Shaping a nanobody against a WD40 domain

The surface covered by the binder is a patchwork of loops and strands, with aromatic, aliphatic and charged side chains close together. It belongs to the anaphase-promoting complex subunit 4 WD40 domain-containing protein of Heterosigma akashiwo. The binder is a 118-residue nanobody, numbered sequentially along its chain rather than by an antibody scheme. Every structure and change in binding described here is computed, not measured.

Target sequence: MCACTTTLRATSSCNAADVAPDGAAVLTGHQDGGLRFWDVRSGAKVNDIKSLHQSQITSVMYSPDNASTILTNSRDNTLKLVDARTYEVITTMSHPSYRTSYNWSRTTFSPNGAYAAAGSGDGSVFVFDVYDGSVKTILTHHRSAVSSCYWSSSQLMSCDREGFLTLWS

Starting nanobody: QVQLVETGGGLVQAGGSLRLSCATSGFDLSRSVSGWYRQAPGKERELVASIYVNGLTRYADSVKGRFTISRDNAKNTISLEMNSLKPDDTAVYYCNIQDEDKIFEFNWGQGTQVTVSS

This is the structural model for those sequences.
């Protein structure tokens, strides 16, 4: 039996969340393209970046350097790197062939925080350099839309609409 | 073959300074992402400072303004200047290098202990 300890209320549907390493802050990405920051103890909204993206945010993730930056993905077919202290966009990442297919599409940082991996509707996995925005590589194997990527240690993983999981090395 | 060797750790009083050095071989540092990580007992390893291929540096909030990462491509070294040290900085410090052309190869040193006494 689970019990709710705190409820946080936003004016737009939440598609993605992440928690700061110290557990004190929560980050949420929303249907209205906004990125919101919450204090866990008080339940109060600490900040709100309205219209960060031009469409739904599908994924949010704190960077592995103790959360100095945030990676976002959106149905506007871009990723953004956002400074977690200033709330300014550092980098916008895109490519003509990169398409986000789902409101729940999940993107990830590399372990050192230098890259972002993102699955595309055509089955490609894009790896972007997060600070210059360039495409480092496009990984091809999946035959349907890639909905989720996870990058732990030296192992990048991706999964697609048809239930296939690919391990890259 | 690739190698990373950290040096410069030790015991220091709070408020003191240390300079860590990572001697590298088998890397082109001008084409690598370099970083320093630390791990205190019972805690997860955390990224402390990084320097990207283009020279951009990033720091964890807990060390910003006190620590400086640098690299010397000619000497194949990565350094971490640590000033105003606090007991909370006590940890094993590791350097890490990732060649931009080998996005799946994250290379670690063996670590060097830093202990800050109050």
């Amino acid at each position: 039996m689970c019990a709710c300890t705190t409820t946080l209320r936003a004016t737009s549907s939440c598609n993605a969340a992440d928690v700061a390493p110290d557990g004190a802050a929560v980050l949420t990405g929303h249907q209205d393209g906004g990125l919101r920051f919450w204090d866990v103890r008080s339940g109060a909204k600490v900040n709100d970046i309205k219209s960060l993206h031009q469409s739904q945010i599908t994924s949010v993730m704190y960077s592995p350097d103790n959360a100095s930056t945030i990676l976002t993905n959106s149905r506007d077919n871009t990723l953004k790197l956002v400074d977690a202290r200033t709330y300014e966009v550092i980098t916008t990442m895109s490519h003509p062939s990169y398409r986000t297919s789902y409101n729940w599409s999940r993107t990830t940082f590399s372990p050192n925080g230098a890259y972002a991996a993102a699955g595309s509707g055509d089955g490609s996995v894009f790896v972007f350099d997060v600070y210059d925005g360039s495409v480092k590589t496009i990984l091809t194997h999946h035959r349907s839309a890639v909905s989720s990527c996870y990058w732990s240690s030296s192992q990048l993983m991706s999964c697609d609409r048809e239930g296939f999981l690919t391990l890259w090395s | 073959q690739v190698q990373l060797v950290e040096t410069g750790g030790g015991l220091v009083q709070a408020g003191g300074s240390l300079r860590l050095s990572c001697a590298t071989s088998g890397f082109d540092l001008s084409r690598s992402v370099s970083g320093w990580y630390r791990q205190a007992p019972g805690k997860e390893r955390e990224l402390v400072a990084s320097i990207y291929v283009n020279g951009l540096t990033r720091y964890a909030d807990s060390v910003k303004g006190r620590f400086t990462i640098s690299r010397d491509n000619a000497k194949n070294t990565i350094s971490l200047e640590m000033n105003s040290l606090k007991p909370d900085d006590t940890a094993v410090y590791y350097c890490n290098i990732q060649d931009e052309d080998k996005i799946f190869e994250f290379n670690w040193g063996q670590g060097t202990q830093v202990t800050v006494s109050s």

Each step makes one substitution in the current lead, which at first is the starting nanobody.

We begin in CDR2 with V53R, which in predicted binding is a large step backward. V53 has no steady contact with the target, and the arginine variant cannot be placed with confidence, so contacts do not explain the loss.

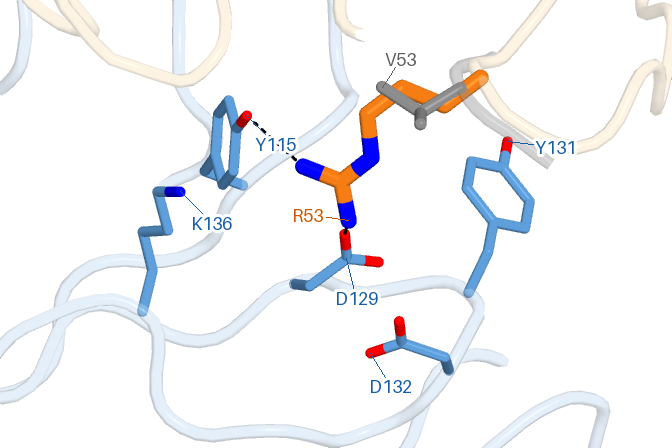
V53R with target Y115, D129, Y131, D132 and K136, showing the old side chain in gray, the new one in orange and the target's residues in blue. These views use one predicted model apiece and draw its polar contacts as dashes; the text counts only contacts that most of the models share.

With E100F, in CDR3, the modelled interaction suffers badly. E100 forms a salt bridge with target K136, whereas the variant has no reliable binding mode. A bulky, nonpolar ring may be a poor neighbour for that lysine.

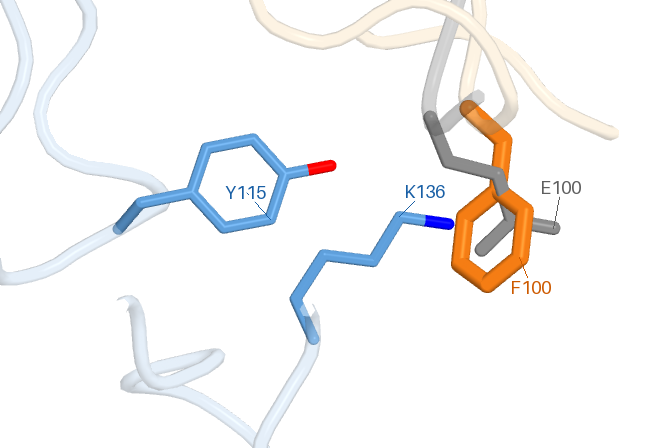
E100F with target Y115 and K136.

With F106L in place, the binder is predicted to fall far short of the lead. F106, in CDR3, rests against target P111 and N112; with leucine, the complex becomes uncertain. Aromatic rings stack well on proline, and a branched side chain probably cannot supply the same flat face.

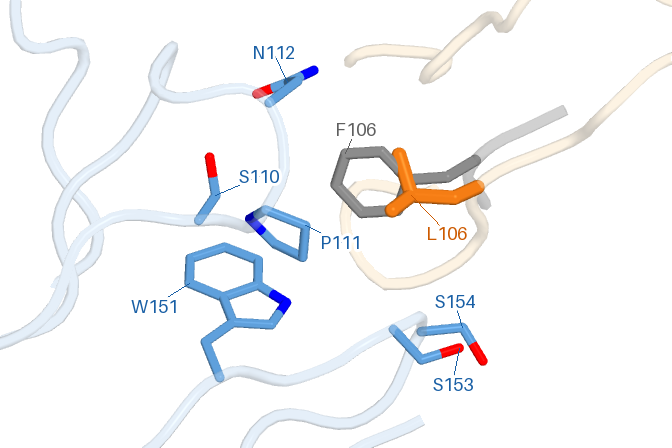
F106L with target residues including P111, N112 and W151.

In silico, affinity declines with R58T. R58, in CDR2, hydrogen bonds to target S68, including its backbone, and forms a salt bridge with D83. Threonine only grazes target D65, and binder Q98 loses its hydrogen bond to target Y115. Arginine's reach and charge both seem useful.

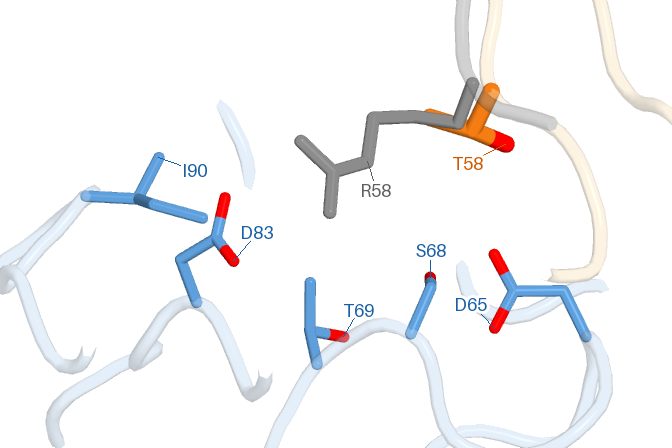
R58T with target residues including D65, S68 and D83.

F104G is a major setback for predicted binding. F104, in CDR3, sits against target W151, L156, W168 and S169, a largely hydrophobic patch. Glycine offers no side chain to cover it, which may be why no dependable complex emerges.

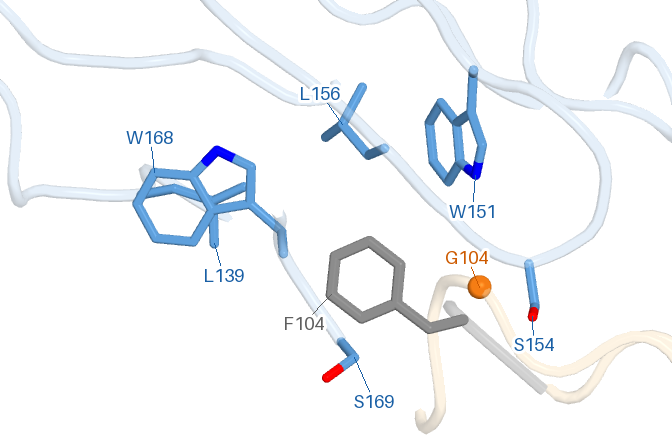
F104G, laid onto the earlier design's pose, with target residues including W151, L156 and W168.

The computed interaction weakens sharply with Y52Q. Y52, in CDR2, lies against target A114 and Y131, while the glutamine variant has no convincing placement. A flexible amide is probably a poor replacement for a broad ring there.

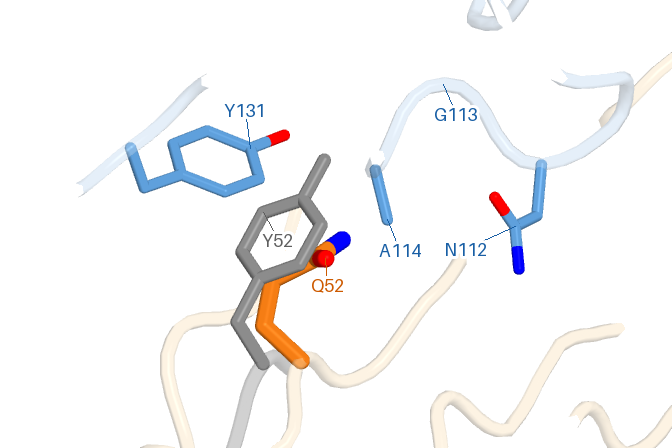
Y52Q with target N112, G113, A114 and Y131.

Carrying E100P, the binder greatly underperforms the lead in prediction. Glutamate's salt bridge to target K136 is no longer possible, and the binding mode is unresolved. Proline also restricts the backbone and removes its amide hydrogen, which could disturb CDR3.

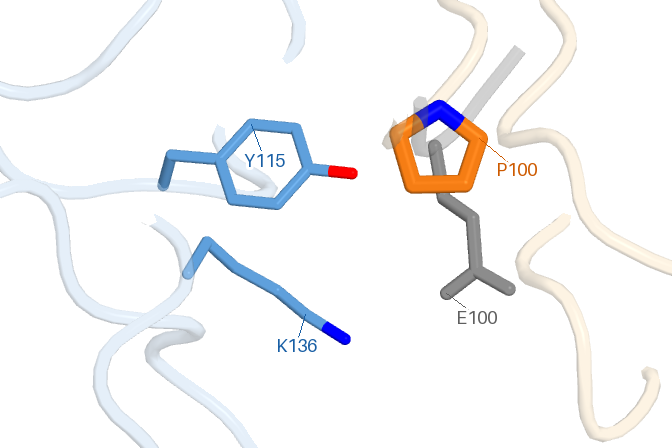
E100P with target Y115 and K136.

Modelled affinity improves with E100S, and this variant becomes the current lead. The salt bridge gives way to a backbone hydrogen bond with target K136. The charge is evidently dispensable, and a small polar residue may let the loop settle more comfortably.

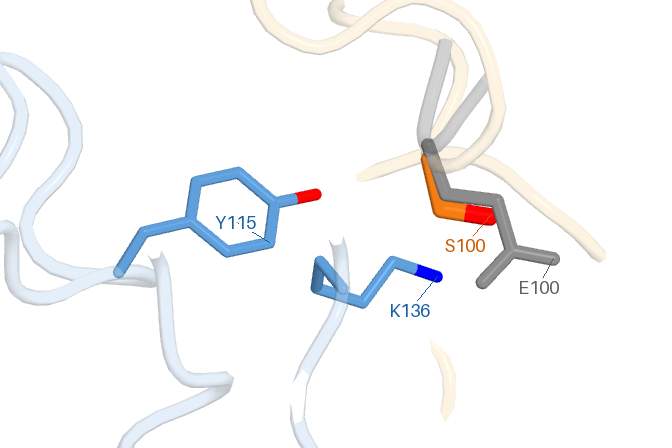
E100S with target Y115 and K136.

In terms of predicted binding, L56Y is a step backward. Both leucine and tyrosine at this CDR2 position touch target Y131, but binder F106 loses a contact it makes with target W151 in the lead. The larger ring may shift the nanobody's seating.

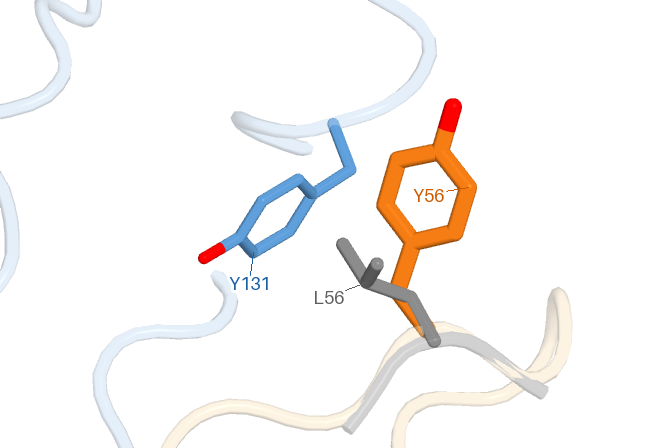
L56Y with target Y131.

The modelled interaction suffers heavily with F104W. Phenylalanine nestles against target W151, L156 and W168, but the tryptophan variant finds no trustworthy fit. Being aromatic is apparently not enough, and the double ring may be too large.

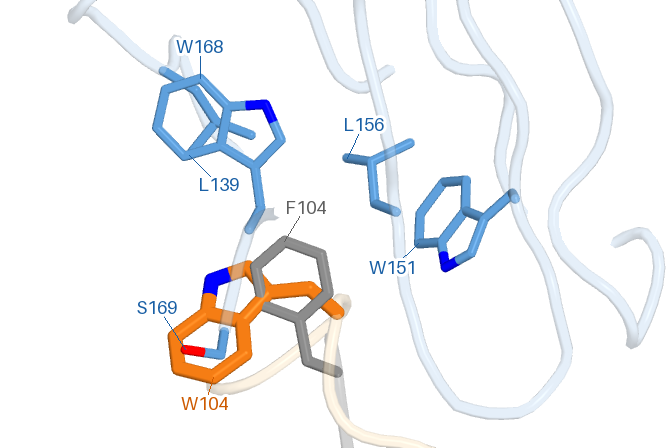
F104W with target L139, W151, L156, W168 and S169.

With Q98L, the binder is expected to trail the lead by a wide margin. Q98, in CDR3, hydrogen bonds to target N112 and Y115 and also leans on Y115. Leucine has similar bulk but cannot form those side-chain bonds, a likely reason that its complex is poorly defined.

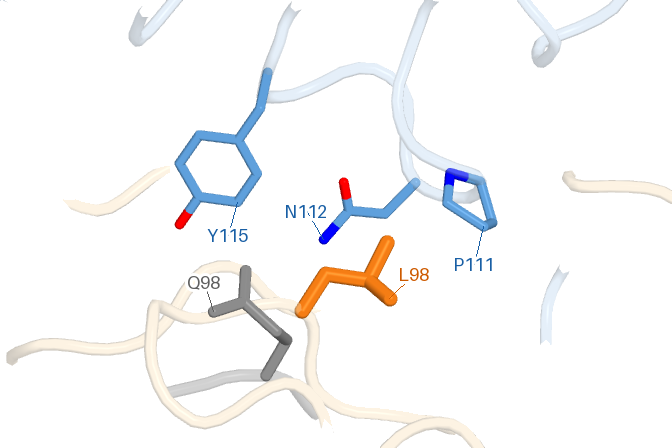
Q98L, laid onto the earlier design's pose, with target P111, N112 and Y115.

Computed affinity rises with L56I, which joins E100S in the current lead. Isoleucine meets target Y131 just as leucine does, so the contacts do not account for the gain. Branching nearer the backbone may simply fit better.

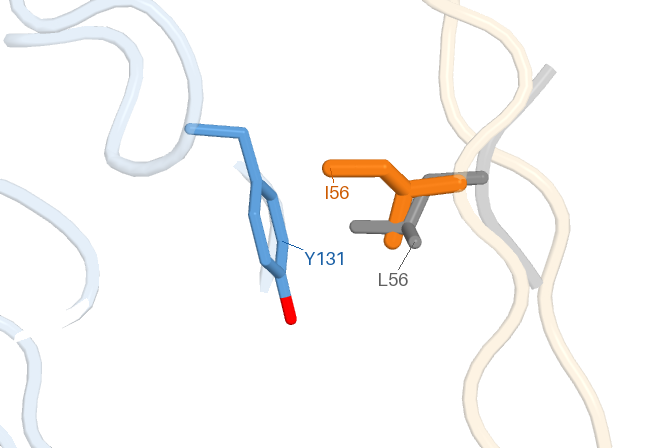
L56I with target Y131.

Q98G is a large loss in predicted binding. Glycine removes the amide that bonds to target N112 and Y115, and the variant's position on the target is unclear. Together with leucine, it suggests that this site needs a polar group with some reach.

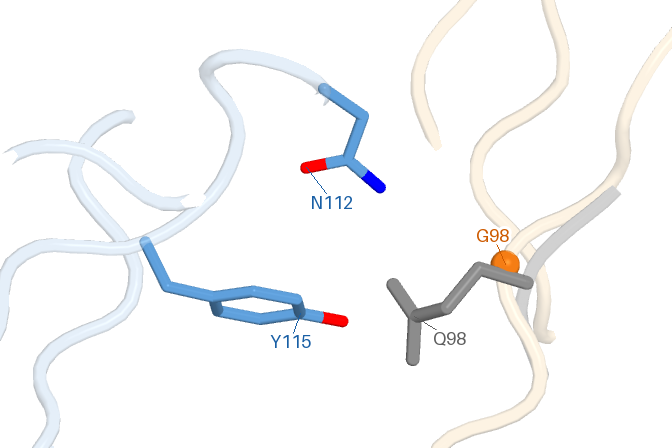
Q98G, laid onto the earlier design's pose, with target N112 and Y115.

The predicted interaction deteriorates greatly with Y52H. In the lead, Y52 hydrogen bonds to the backbone of target N112 and covers G113, A114 and Y131. Histidine keeps only Y131 of these and bonds to target D129 instead. Binder V33, R58 and F104 gain contacts with target Y115, T69 and L139 respectively. However, R58 loses its links to the S68 backbone and D83, and Q98 its bond to Y115. Tyrosine seems to hold the wider interface in register, so new contacts need not mean progress.

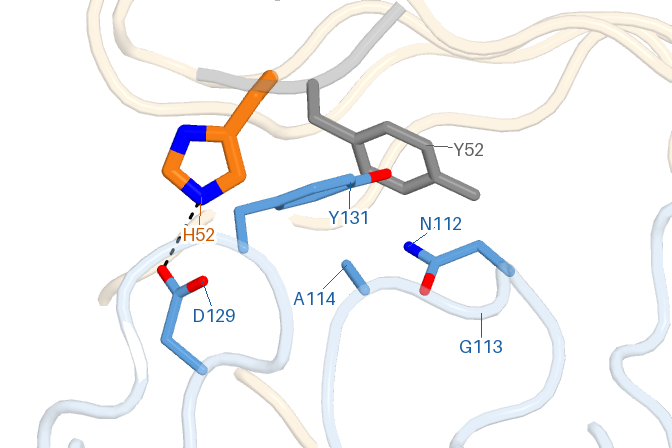
Y52H with target N112, G113, A114, D129 and Y131.

With F104H in place, the binder falls well behind the lead in the calculations. Phenylalanine's packing around target W151, L156 and W168 gives way to an uncertain complex. Histidine is probably too polar for this patch, and with glycine and tryptophan it points to a close requirement for both size and hydrophobicity.

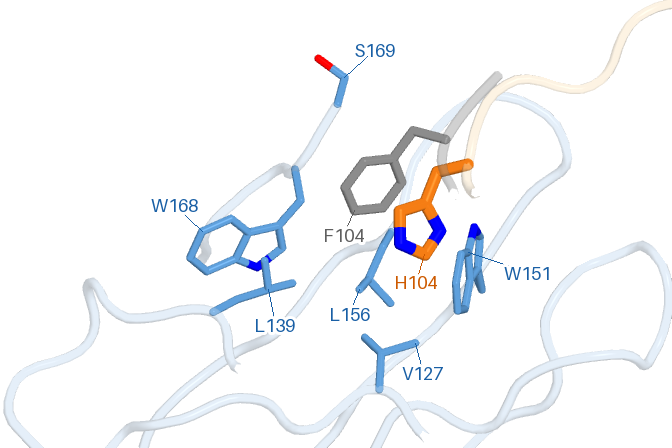
F104H, laid onto the earlier design's pose, with target residues including W151, L156 and W168.

In silico, affinity drops steeply with S100D. In the current lead, serine only brushes target Y115 and K136. Aspartate hydrogen bonds to Y115 and restores a salt bridge with K136, but it also lies close to the negative charge of target D129. Repulsion plausibly outweighs the new bonds, and might also explain why serine does better than glutamate.

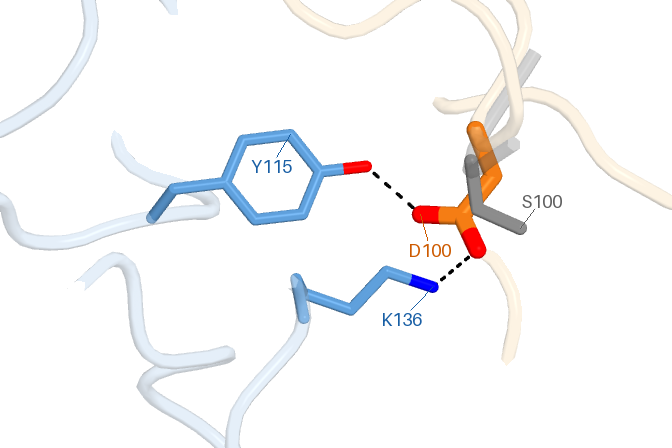
S100D with target Y115 and K136.

For predicted binding, N54Q is an improvement, and it is kept. N54, in CDR2, makes only glancing contact with target Y131. Glutamine, one methylene longer, hydrogen bonds to target D129 and D132, and the backbone bond between binder S100 and target K136 reappears. The added length seems to bring a neutral donor within reach of both carboxylates.

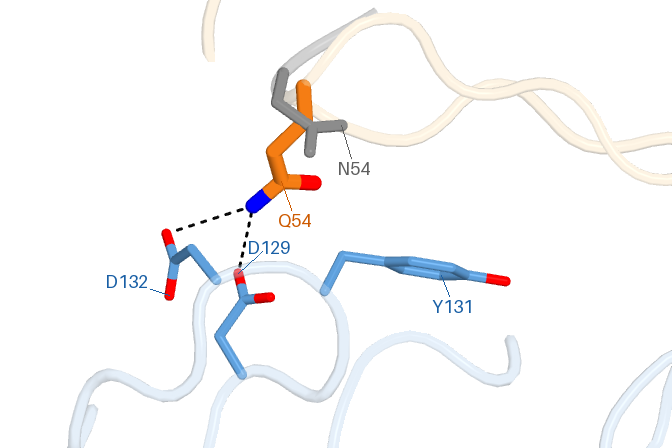
N54Q with target D129, Y131 and D132.

The best design overall combines E100S, L56I and N54Q. It is predicted to bind far better than the starting nanobody, and its interface is modelled with confidence.

Final nanobody: QVQLVETGGGLVQAGGSLRLSCATSGFDLSRSVSGWYRQAPGKERELVASIYVQGITRYADSVKGRFTISRDNAKNTISLEMNSLKPDDTAVYYCNIQDSDKIFEFNWGQGTQVTVSS

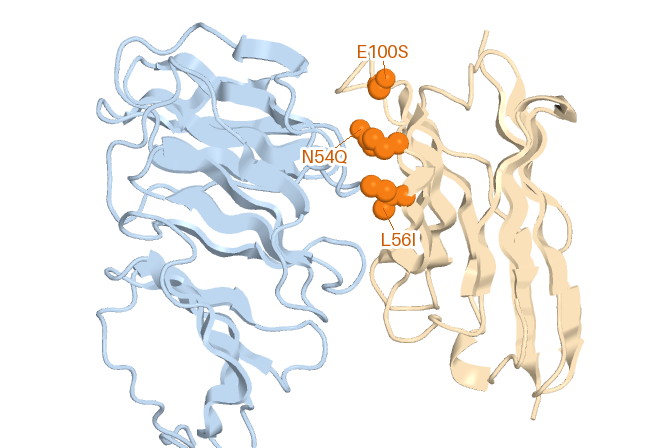
The whole final complex, with the target in pale blue, the binder in pale orange and the side chains that differ from the start as orange spheres.

What does this target want from a binder? The predictions favor three aromatic anchors: F104 on the patch around target W151, L156 and W168, F106 against target P111 and N112, and Y52 across target N112 to A114 and Y131. They also favor Q98 for hydrogen bonds to target N112 and Y115, and the long, positive R58 for target D83. Around these, the preferred choices are a small neutral serine at binder position 100, an aliphatic isoleucine at 56 against target Y131, and a glutamine at 54 that reaches target D129 and D132. Binder V33, L47 and I103 add packing, but their importance is untested.

The predictions argue against replacing the anchors, even with other rings at 52 or 104, and against removing the amide at 98 or shortening 58 to threonine. They also disfavor arginine at 53, tyrosine at 56, and phenylalanine, proline or an acid at 100, where a salt bridge has to be weighed against the other charges nearby.